# Tuning an antibody against a Streptomyces activator protein

The starting design is an antibody Fv set against a mostly helical surface of a bacterial transcriptional activator domain-containing protein from an unclassified Streptomyces. All structures and binding effects here come from computation, not experiment.

Target, possibly a single domain of the protein: MATEAMQVDVHTFTETALGVVQGYGSPLPAHLPLGLLGGEDLLPGWDEDWVLLERERLRQLRLHALDALAETLVRQGKPALALEAAWASVRTEPLRESGHRVVVSVHLAEGNLSEAVHHYQAFRRLLNEELGVEPSPQFTRMLPVHRPGRALRDRP

Starting design: VH: QVQLVQSGAEVKKPGASVKVSCKASGYILEFYAISWVRQAPGQGIEWMGWIVLQSGDSNYAQKVQGRVTMTTDRSTSTAYMDLRSLRSDDTAVYYCARQYPLGSSYKHRLGSIDVWGQGTTVTVSS VL: DVVMTQSPLSLPVTLGQPASISCRSSQSLLNSRGFNDLNWFQQRPGQSPRRLIYKASRRSSGVPDRFSGSGSGTDFTLKISRVEAEDVGFYYCMQNGHLPLTFGGGTKVEIK

Modelled complex:
């Protein structure tokens, strides 16, 4: 059913993503894989059950790979590349907290506290409006923020 | 906190183009989508399309497809809407508005509009 | 395209009395997570719109509790429990469950 070119693309993507998730510890490639940062869904326009299931499997693998890649790039002192991977994760699933935690961690690693706080507050607002819940305590503890409402305006 | 500040009023002739800017103050728009809507005098509100600042991905309403281009400048947190081949019925107040892009496995949706720009009056008269 | 129909188009009201605005969509706005993707905006004379209600019934921050939203599926209502002079203006519903985004035709609220 699938073309040879499509099977090669899925295979290559899967190997790249698994390599990132498994954490080689070695320097990353000079460029980020295009398939990991973005790209079209498997077999656009098809709605057969096996295609829908495979798309979801690849999407989940991509999300985990992007988070792992961004975290690794932060540790290697490559924050610009880390942000590219983190934003790709956030674009894929805006309600998924882990991608947003990675964006905030990159800002914090660069000393960009204002950007980190603003991003957290934007995600908190989105999550509350869409799902009626708050970010995890893990995320909140990443930031030196006081309770919402008054803290930043009232400080000397 | 976040304000969307639009460029000033424009008077144009039919056949010309107009480019309206929308600058976010207080936060970089990379996380958000910017929608453009318009409101003709005494008329309702019409959605024209949206653009995501981070990726430049855009979607245009069918009524303006082919005449509109939306762009972004990430370094200045500014979105632009360029409307070409103006007609008298393009006379309206044009608003930019902030929304969240909401992803899924294979579809995108938009969240609610939570911030509006102050509006830009575009008048097209012969 | 999802058609949004508001009624009434003009709503003269008496200060201190309740007011009610209806919005009907041509398609269900109930999403897969159980929320209705329906919003209400207020546009005071000479101003840009301001969001009052999202998810059909949730008030935006800073919106007085005299505003409430209700409804599900295709039929929605905005209520003002006691109209104040500052409530004069246009009210629009908008759906964000389907592309393109579409607005109701508006309801003009004015004091008798």
């Amino acid at each position: 059913m699938a073309t040879e070119a499509m099977q090669v693309d899925v295979h290559t993507f899967t190997e790249t993503a698994l390599g990132v998730v498994q954490g080689y510890g070695s320097p990353l490639p000079a460029h980020l894989p295009l398939g990991l940062l973005g790209g079209e869904d498997l077999l656009p326009g098809w709605d057969e059950d096996w295609v829908l299931l495979e798309r979801e499997r690849l999407r989940q693998l991509r999300l985990h790979a992007l988070d792992a890649l961004a975290e690794t790039l932060v540790r290697q002192g490559k924050p610009a590349l880390a942000l590219e991977a983190a934003w790709a994760s956030v674009r894929t699933e805006p309600l998924r907290e882990s991608g947003h935690r990675v964006v905030v961690s990159v800002h914090l690693a660069e000393g960009n506290l204002s950007e980190a706080v603003h991003h957290y507050q934007a995600f908190r607002r989105l999550l509350n409006e869409e799902l009626g819940v708050e970010p995890s305590p893990q995320f909140t503890r990443m930031l030196p923020v006081h309770r919402p409402g008054r803290a930043l305006r009232d400080r000397p | 906190q976040v304000q969307l500040v639009q460029s000033g009023a424009e008077v144009k002739k039919p056949g010309a183009s107009v480019k309206v800017s929308c600058k976010a103050s207080g936060y970089i728009l990379e996380f958000y989508a910017i929608s453009w809507v318009r409101q003709a005098p005494g008329q309702g509100i019409e959605w024209m399309g949206w653009i995501v600042l981070q990726s430049g991905d855009s979607n245009y309403a069918q009524k303006v497809q082919g005449r509109v281009t939306m762009t972004t400048d990430r370094s200045t947190s500014t979105a632009y809407m360029d409307l070409r081949s103006l007609r008298s019925d393009d006379t309206a107040v044009y608003y930019c508005a902030r929304q969240y892009p909401l992803g899924s496995s294979y579809k995108h949706r938009l969240g609610s509009i939570d911030v509006w720009g102050q509006g830009t009056t575009v008048t097209v008269s012969s | 395209d999802v058609v949004m129909t508001q009624s009434p188009l003009s709503l003269p009201v008496t200060l201190g009395q309740p007011a009610s605005i209806s919005c009907r969509s041509s398609q269900s706005l109930l999403n897969s997570r159980g929320f209705n993707d329906l919003n209400w905006f207020q546009q005071r004379p000479g101003q840009s719109p301001r969001r009052l209600i999202y998810k059909a019934s949730r008030r935006s921050s800073g919106v007085p509790d005299r505003f409430s939203g209700s409804g599900s599926g295709t039929d929605f209502t905005l209520k003002i429990s006691r109209v104040e002079a500052e409530d004069v203006g246009f009210y629009y519903c908008m759906q964000n469950g389907h592309l393109p985004l579409t607005f109701g035709g508006g309801t003009k609220v004015e004091i008798k």

Numbering runs sequentially along each chain. Heavy-chain CDR-H1 lies against target W87, H100 and H118 to L126, while the light chain meets target E129, E130 and L131. Each step is compared with the parent, the best design so far.

## 1. Heavy-chain Y100F

Heavy-chain Y100, in CDR-H3, rests on target L126. What happens when it loses its hydroxyl?

Predicted affinity is higher, and the mutation is kept. Phenylalanine touches target R125 as well as L126, and light-chain F35 gains contact with target L131. A purely nonpolar ring probably suits the leucine and the arginine's hydrocarbon stem.

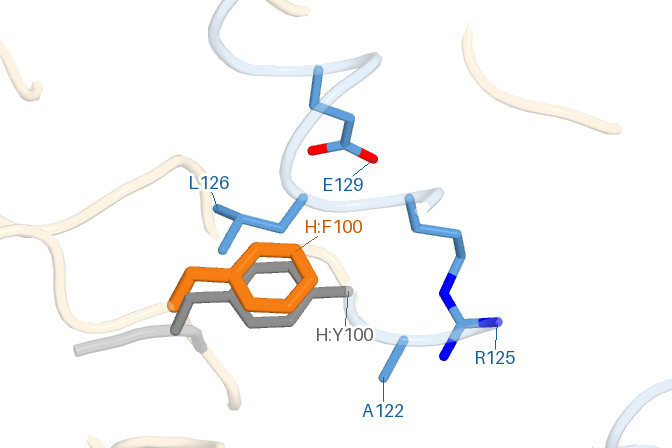
Heavy-chain Y100F beside target R125 and L126, with the old side chain gray, the new one orange and the target's residues blue. Each close-up shows one of several predicted models, with close polar atoms joined by dashes; some don't hold up in repeat predictions, and the text doesn't count them.

## 2. Heavy-chain L102M

Can methionine stand in for heavy-chain L102, which lies against target L95 and E130?

The variant underperforms in silico. Methionine gives up both contacts and only grazes target P94, while the binder shifts position. Leucine's branched shape may fit this spot better.

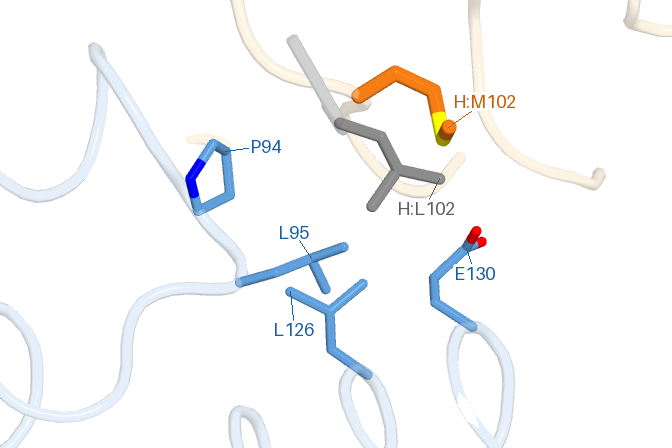
Heavy-chain L102M near target P94, L95 and E130.

## 3. Heavy-chain F31Y

Heavy-chain F31 sits among target W87, V90, H100, A122 and L126. How does an added hydroxyl fare?

Predicted affinity is lower. Tyrosine reaches target P94 but loses A122 and L126, and heavy-chain F100 loses target R125. The polar tip may sit poorly in this largely nonpolar pocket.

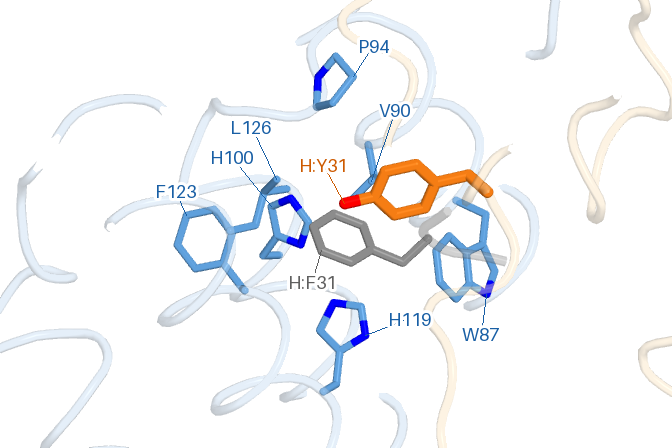
Heavy-chain F31Y among target W87, V90, P94, H100 and L126.

## 4. Heavy-chain S104G + light-chain K55Q

Heavy-chain S104 brushes target R59, and light-chain K55 lies against target E130, forming a salt bridge. What follows from replacing both?

Predicted affinity is far lower, and the complex cannot be modelled reliably. Losing the charge pair is a plausible cause, though glycine might also loosen CDR-H3.

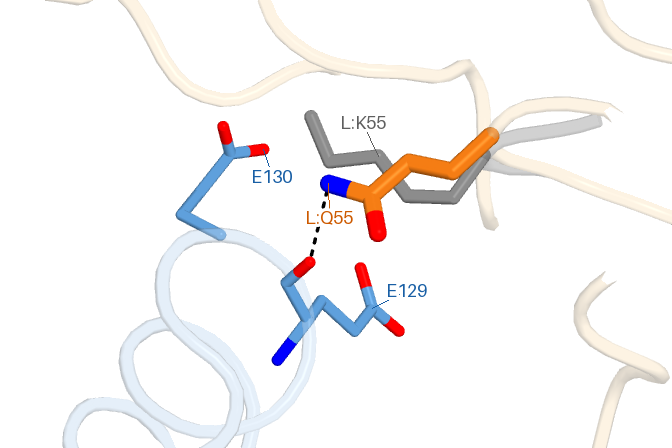
Light-chain K55Q with target E129 and E130.

## 5. Heavy-chain G103Y + light-chain R33I

Heavy-chain G103 skims target R91, T92 and P94, while light-chain R33 contacts target L131. How do tyrosine and isoleucine compare?

They underperform in silico. The tyrosine only brushes target R59, T92 and E93, and the isoleucine only brushes target E130 and L131. Neither appears to settle firmly, and CDR-H1 loses target H118 and V90.

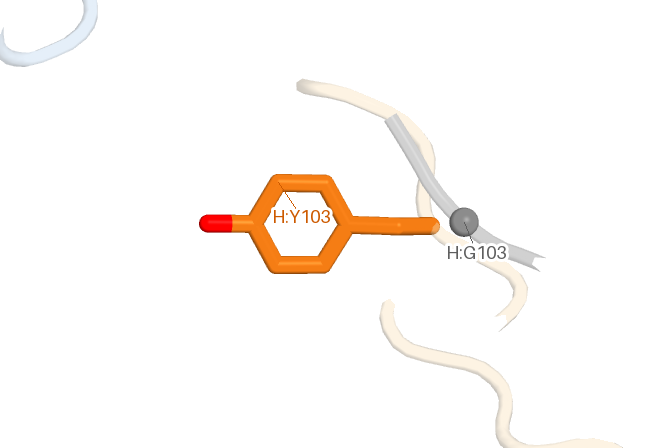
Heavy-chain G103Y, with no target residue close enough to be drawn.

## 6. Light-chain R33Y

Light-chain R33 still leans on target L131. What does an aromatic ring do here?

It outperforms the parent in silico and is carried forward. Tyrosine spans target L95 and L131, and its flat face probably covers these leucines better than arginine does. The gain comes despite heavy-chain F31 losing target L126 and heavy-chain R74 losing a salt bridge to target E84.

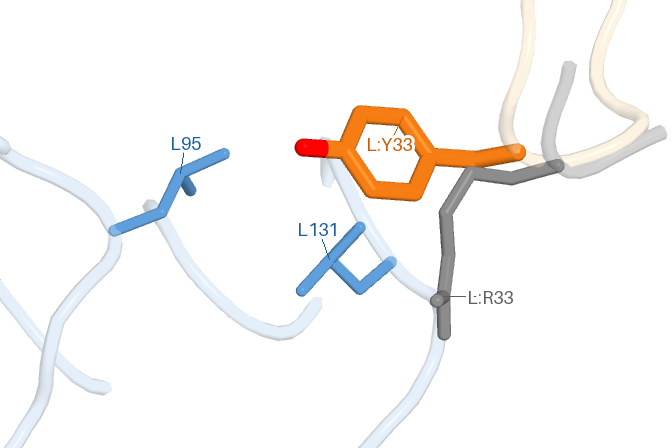
Light-chain R33Y beside target L95 and L131.

## 7. Heavy-chain F31G

Heavy-chain F31 now touches target W87, H100, H119 and A122. What if its side chain is removed?

Predicted affinity drops. Glycine keeps only a faint contact with target W87. Heavy-chain Y27 and L29 pick up target H119 and W87 respectively, but apparently cannot make up for the emptied pocket.

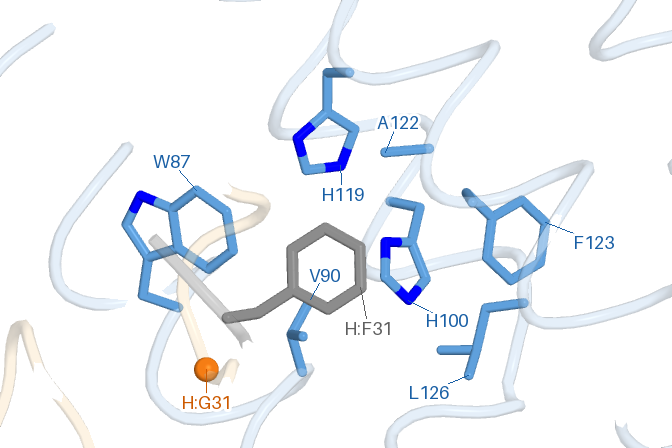
Heavy-chain F31G among target W87, H100, H119 and A122.

## 8. Heavy-chain G111R + light-chain R58S

Heavy-chain G111 grazes target E130, and light-chain R58 hydrogen-bonds to target N128, including its backbone. What comes of adding one arginine and removing another?

The pair underperforms by a wide margin in silico, and no dependable placement emerges. Arginine may crowd the glycine's site, or serine may be too short to reach target N128.

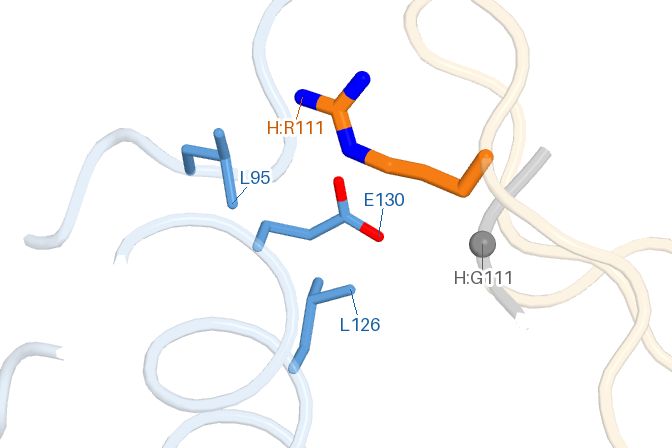
Heavy-chain G111R with target L95, L126 and E130.

## 9. Heavy-chain Y27K + heavy-chain R109L

Heavy-chain Y27 rests on target H118, and heavy-chain R109 forms a salt bridge with target E130 in this parent. How does relocating a positive charge play out?

Predicted affinity is lower. Lysine pairs with target E115, and leucine meets target P94, L95 and E130. These gains may not repay the lost ring contact and salt bridge, and heavy-chain D114 also loses its bridge to target R125.

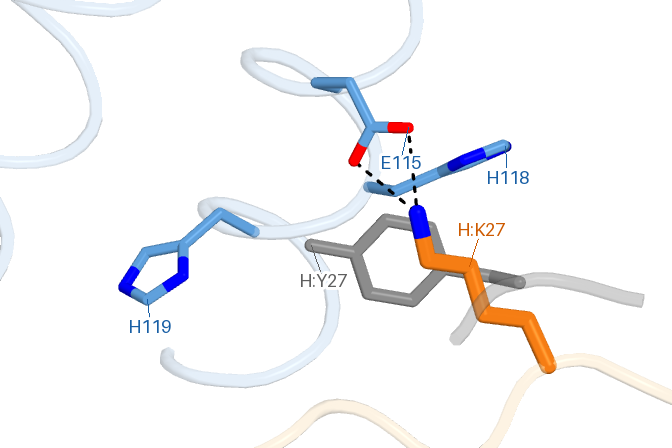
Heavy-chain Y27K near target E115, H118 and H119.

## 10. Heavy-chain L29S + heavy-chain F31M

Heavy-chain L29 makes no consistent target contact, while heavy-chain F31 meets target W87, H100, H119 and A122. What do serine and methionine make of this loop?

Predicted affinity is higher, and both mutations join the parent. Methionine keeps those contacts and adds target F123 and L126, while serine lightly touches target H119 and A122. A flexible nonpolar chain may follow the pocket better than a rigid ring, but neither mutation is tested alone.

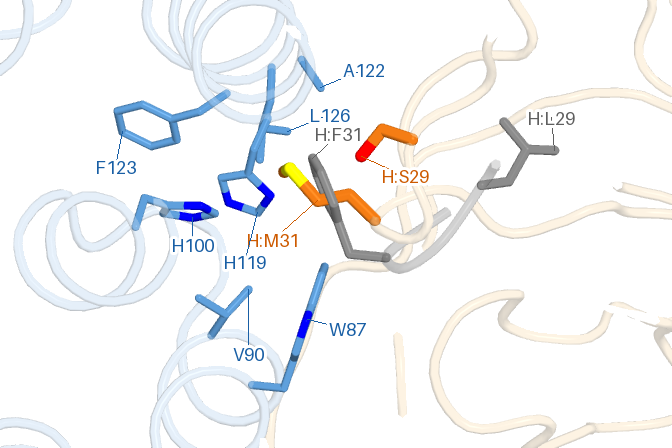
Heavy-chain L29S + F31M near target W87, H100, H119, A122, F123 and L126.

## 11. Heavy-chain Y27F + heavy-chain M31H

Heavy-chain Y27 touches target H118, and heavy-chain M31 reaches from target W87 across to L126. How do phenylalanine and histidine fare?

This variant underperforms in silico. Phenylalanine preserves the target H118 contact, but histidine retains only target W87 and H100. The polar ring's poorer coverage is the likelier cause, though the pairing leaves that open.

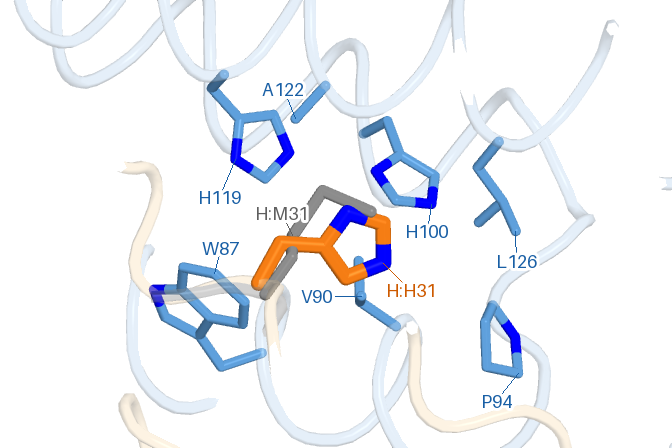
Heavy-chain M31H among target W87, H100, H119, A122 and L126.

## 12. Heavy-chain Q54M

Heavy-chain Q54, in CDR-H2, lies against target W87 and hydrogen-bonds to target R91. What does a nonpolar chain of similar length do?

It lowers predicted affinity. Methionine keeps target W87 but loses the hydrogen bond, and heavy-chain M31 loses target W87, H119 and F123. Glutamine's amide may help hold the neighboring loop in place.

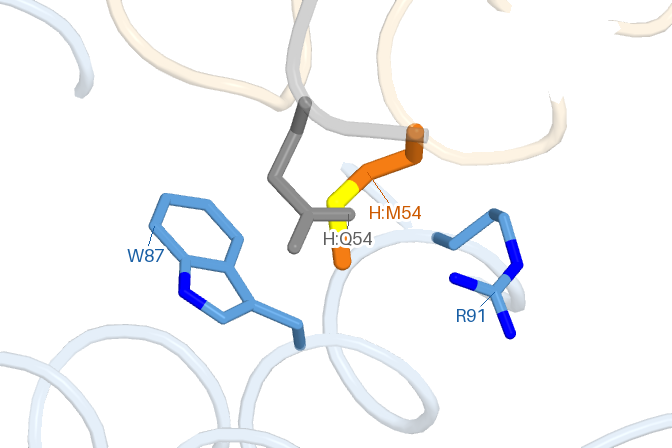
Heavy-chain Q54M beside target W87 and R91.

## 13. Heavy-chain S29I + heavy-chain F100K

Heavy-chain S29 brushes target H119 and A122, while heavy-chain F100 covers target A122, R125 and L126. What happens with isoleucine and lysine?

Predicted affinity is much lower. Isoleucine finds no lasting contact. Lysine keeps target L126 and forms a salt bridge with E129, but gives up A122 and R125. CDR-H1 also loses target H100, H118 and R125, suggesting that the new charge pair cannot offset the wider disruption.

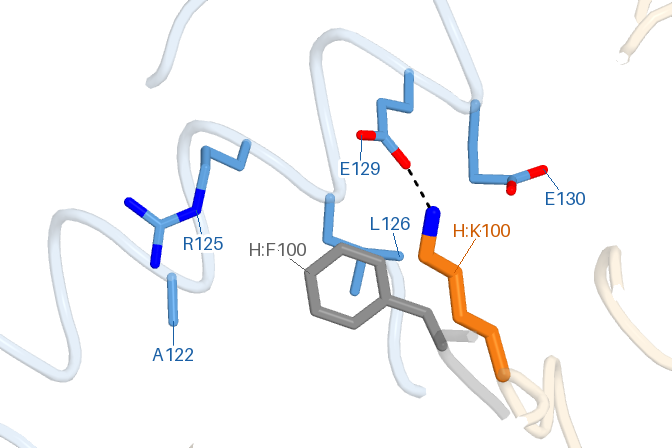
Heavy-chain F100K near target A122, R125, L126 and E129.

## 14. Heavy-chain Y106H

Heavy-chain Y106, in CDR-H3, has no regular contact with the target. Does histidine change anything?

Predicted affinity is about the same, so the parent stays. Histidine makes no lasting contact either, which probably explains the indifference.

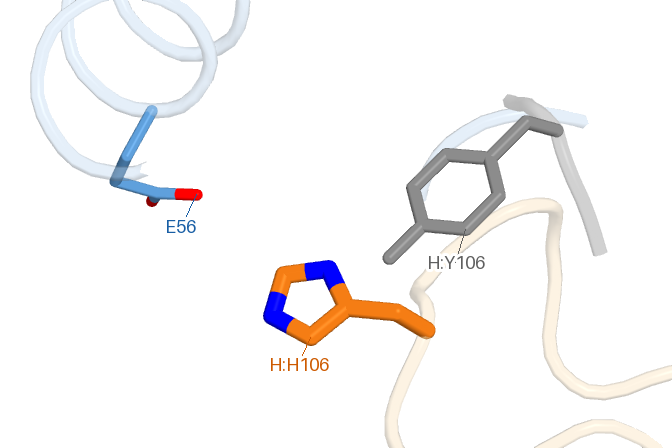
Heavy-chain Y106H near target E56, with the old binder laid onto the new pose.

## 15. Heavy-chain F100Y + light-chain Y33R

Heavy-chain F100 covers target A122, R125 and L126, and light-chain Y33 spans target L95 and L131. How do the original residues fare in this newer setting?

They underperform in silico. Tyrosine still touches target R125 and L126 and adds backbone hydrogen bonds to A122 and L126, while arginine loses target L95. In line with steps 1 and 6, nonpolar coverage seems to matter more than the extra hydrogen bonds.

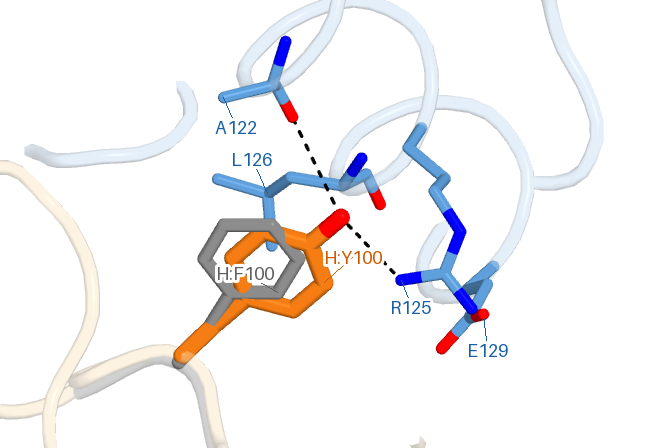
Heavy-chain F100Y beside target A122, R125 and L126.

## The final design

The best design comes from step 10 and carries heavy-chain L29S + F31M + Y100F with light-chain R33Y. Its predicted affinity is far higher than the starting design's, and its modelled interface is moderately confident.

Final design: VH: QVQLVQSGAEVKKPGASVKVSCKASGYISEMYAISWVRQAPGQGIEWMGWIVLQSGDSNYAQKVQGRVTMTTDRSTSTAYMDLRSLRSDDTAVYYCARQFPLGSSYKHRLGSIDVWGQGTTVTVSS VL: DVVMTQSPLSLPVTLGQPASISCRSSQSLLNSYGFNDLNWFQQRPGQSPRRLIYKASRRSSGVPDRFSGSGSGTDFTLKISRVEAEDVGFYYCMQNGHLPLTFGGGTKVEIK

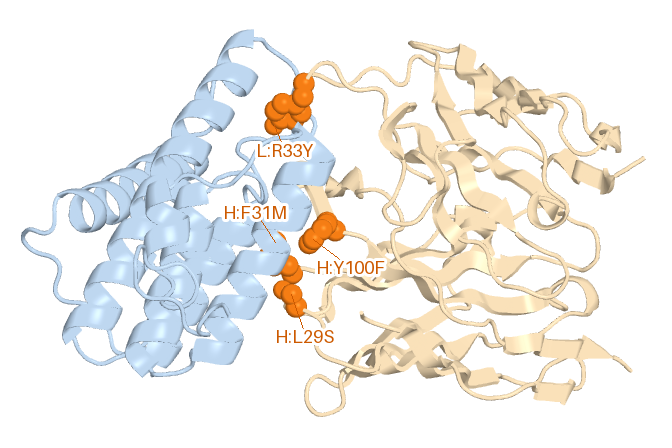
The whole final complex, with the target pale blue, the binder pale orange and side chains that differ from the start as orange spheres.

## What this target wants

The predictions favor well-fitted nonpolar side chains at the center. Heavy-chain M31, alongside S29, fills the pocket formed by target W87, H100, H119, A122, F123 and L126. Heavy-chain F100 covers target A122, R125 and L126, heavy-chain L102 lies against target E130, and light-chain Y33 spans target L95 and L131.

Around that center, they favor heavy-chain Q54 for its hydrogen bond to target R91. They also support keeping heavy-chain Y27 against target H118, light-chain K55 paired with target E130, and light-chain R58 bonded to target N128, although these three are only changed alongside other mutations.

They disfavor glycine or polar rings at heavy-chain 31, tyrosine or lysine at heavy-chain 100, and methionine at heavy-chain 54 or 102. Designs that put bulk on heavy-chain G103 or G111 also fare worse, again only in combination. Above all, the predictions discourage trading nonpolar coverage for a new salt bridge or hydrogen bond.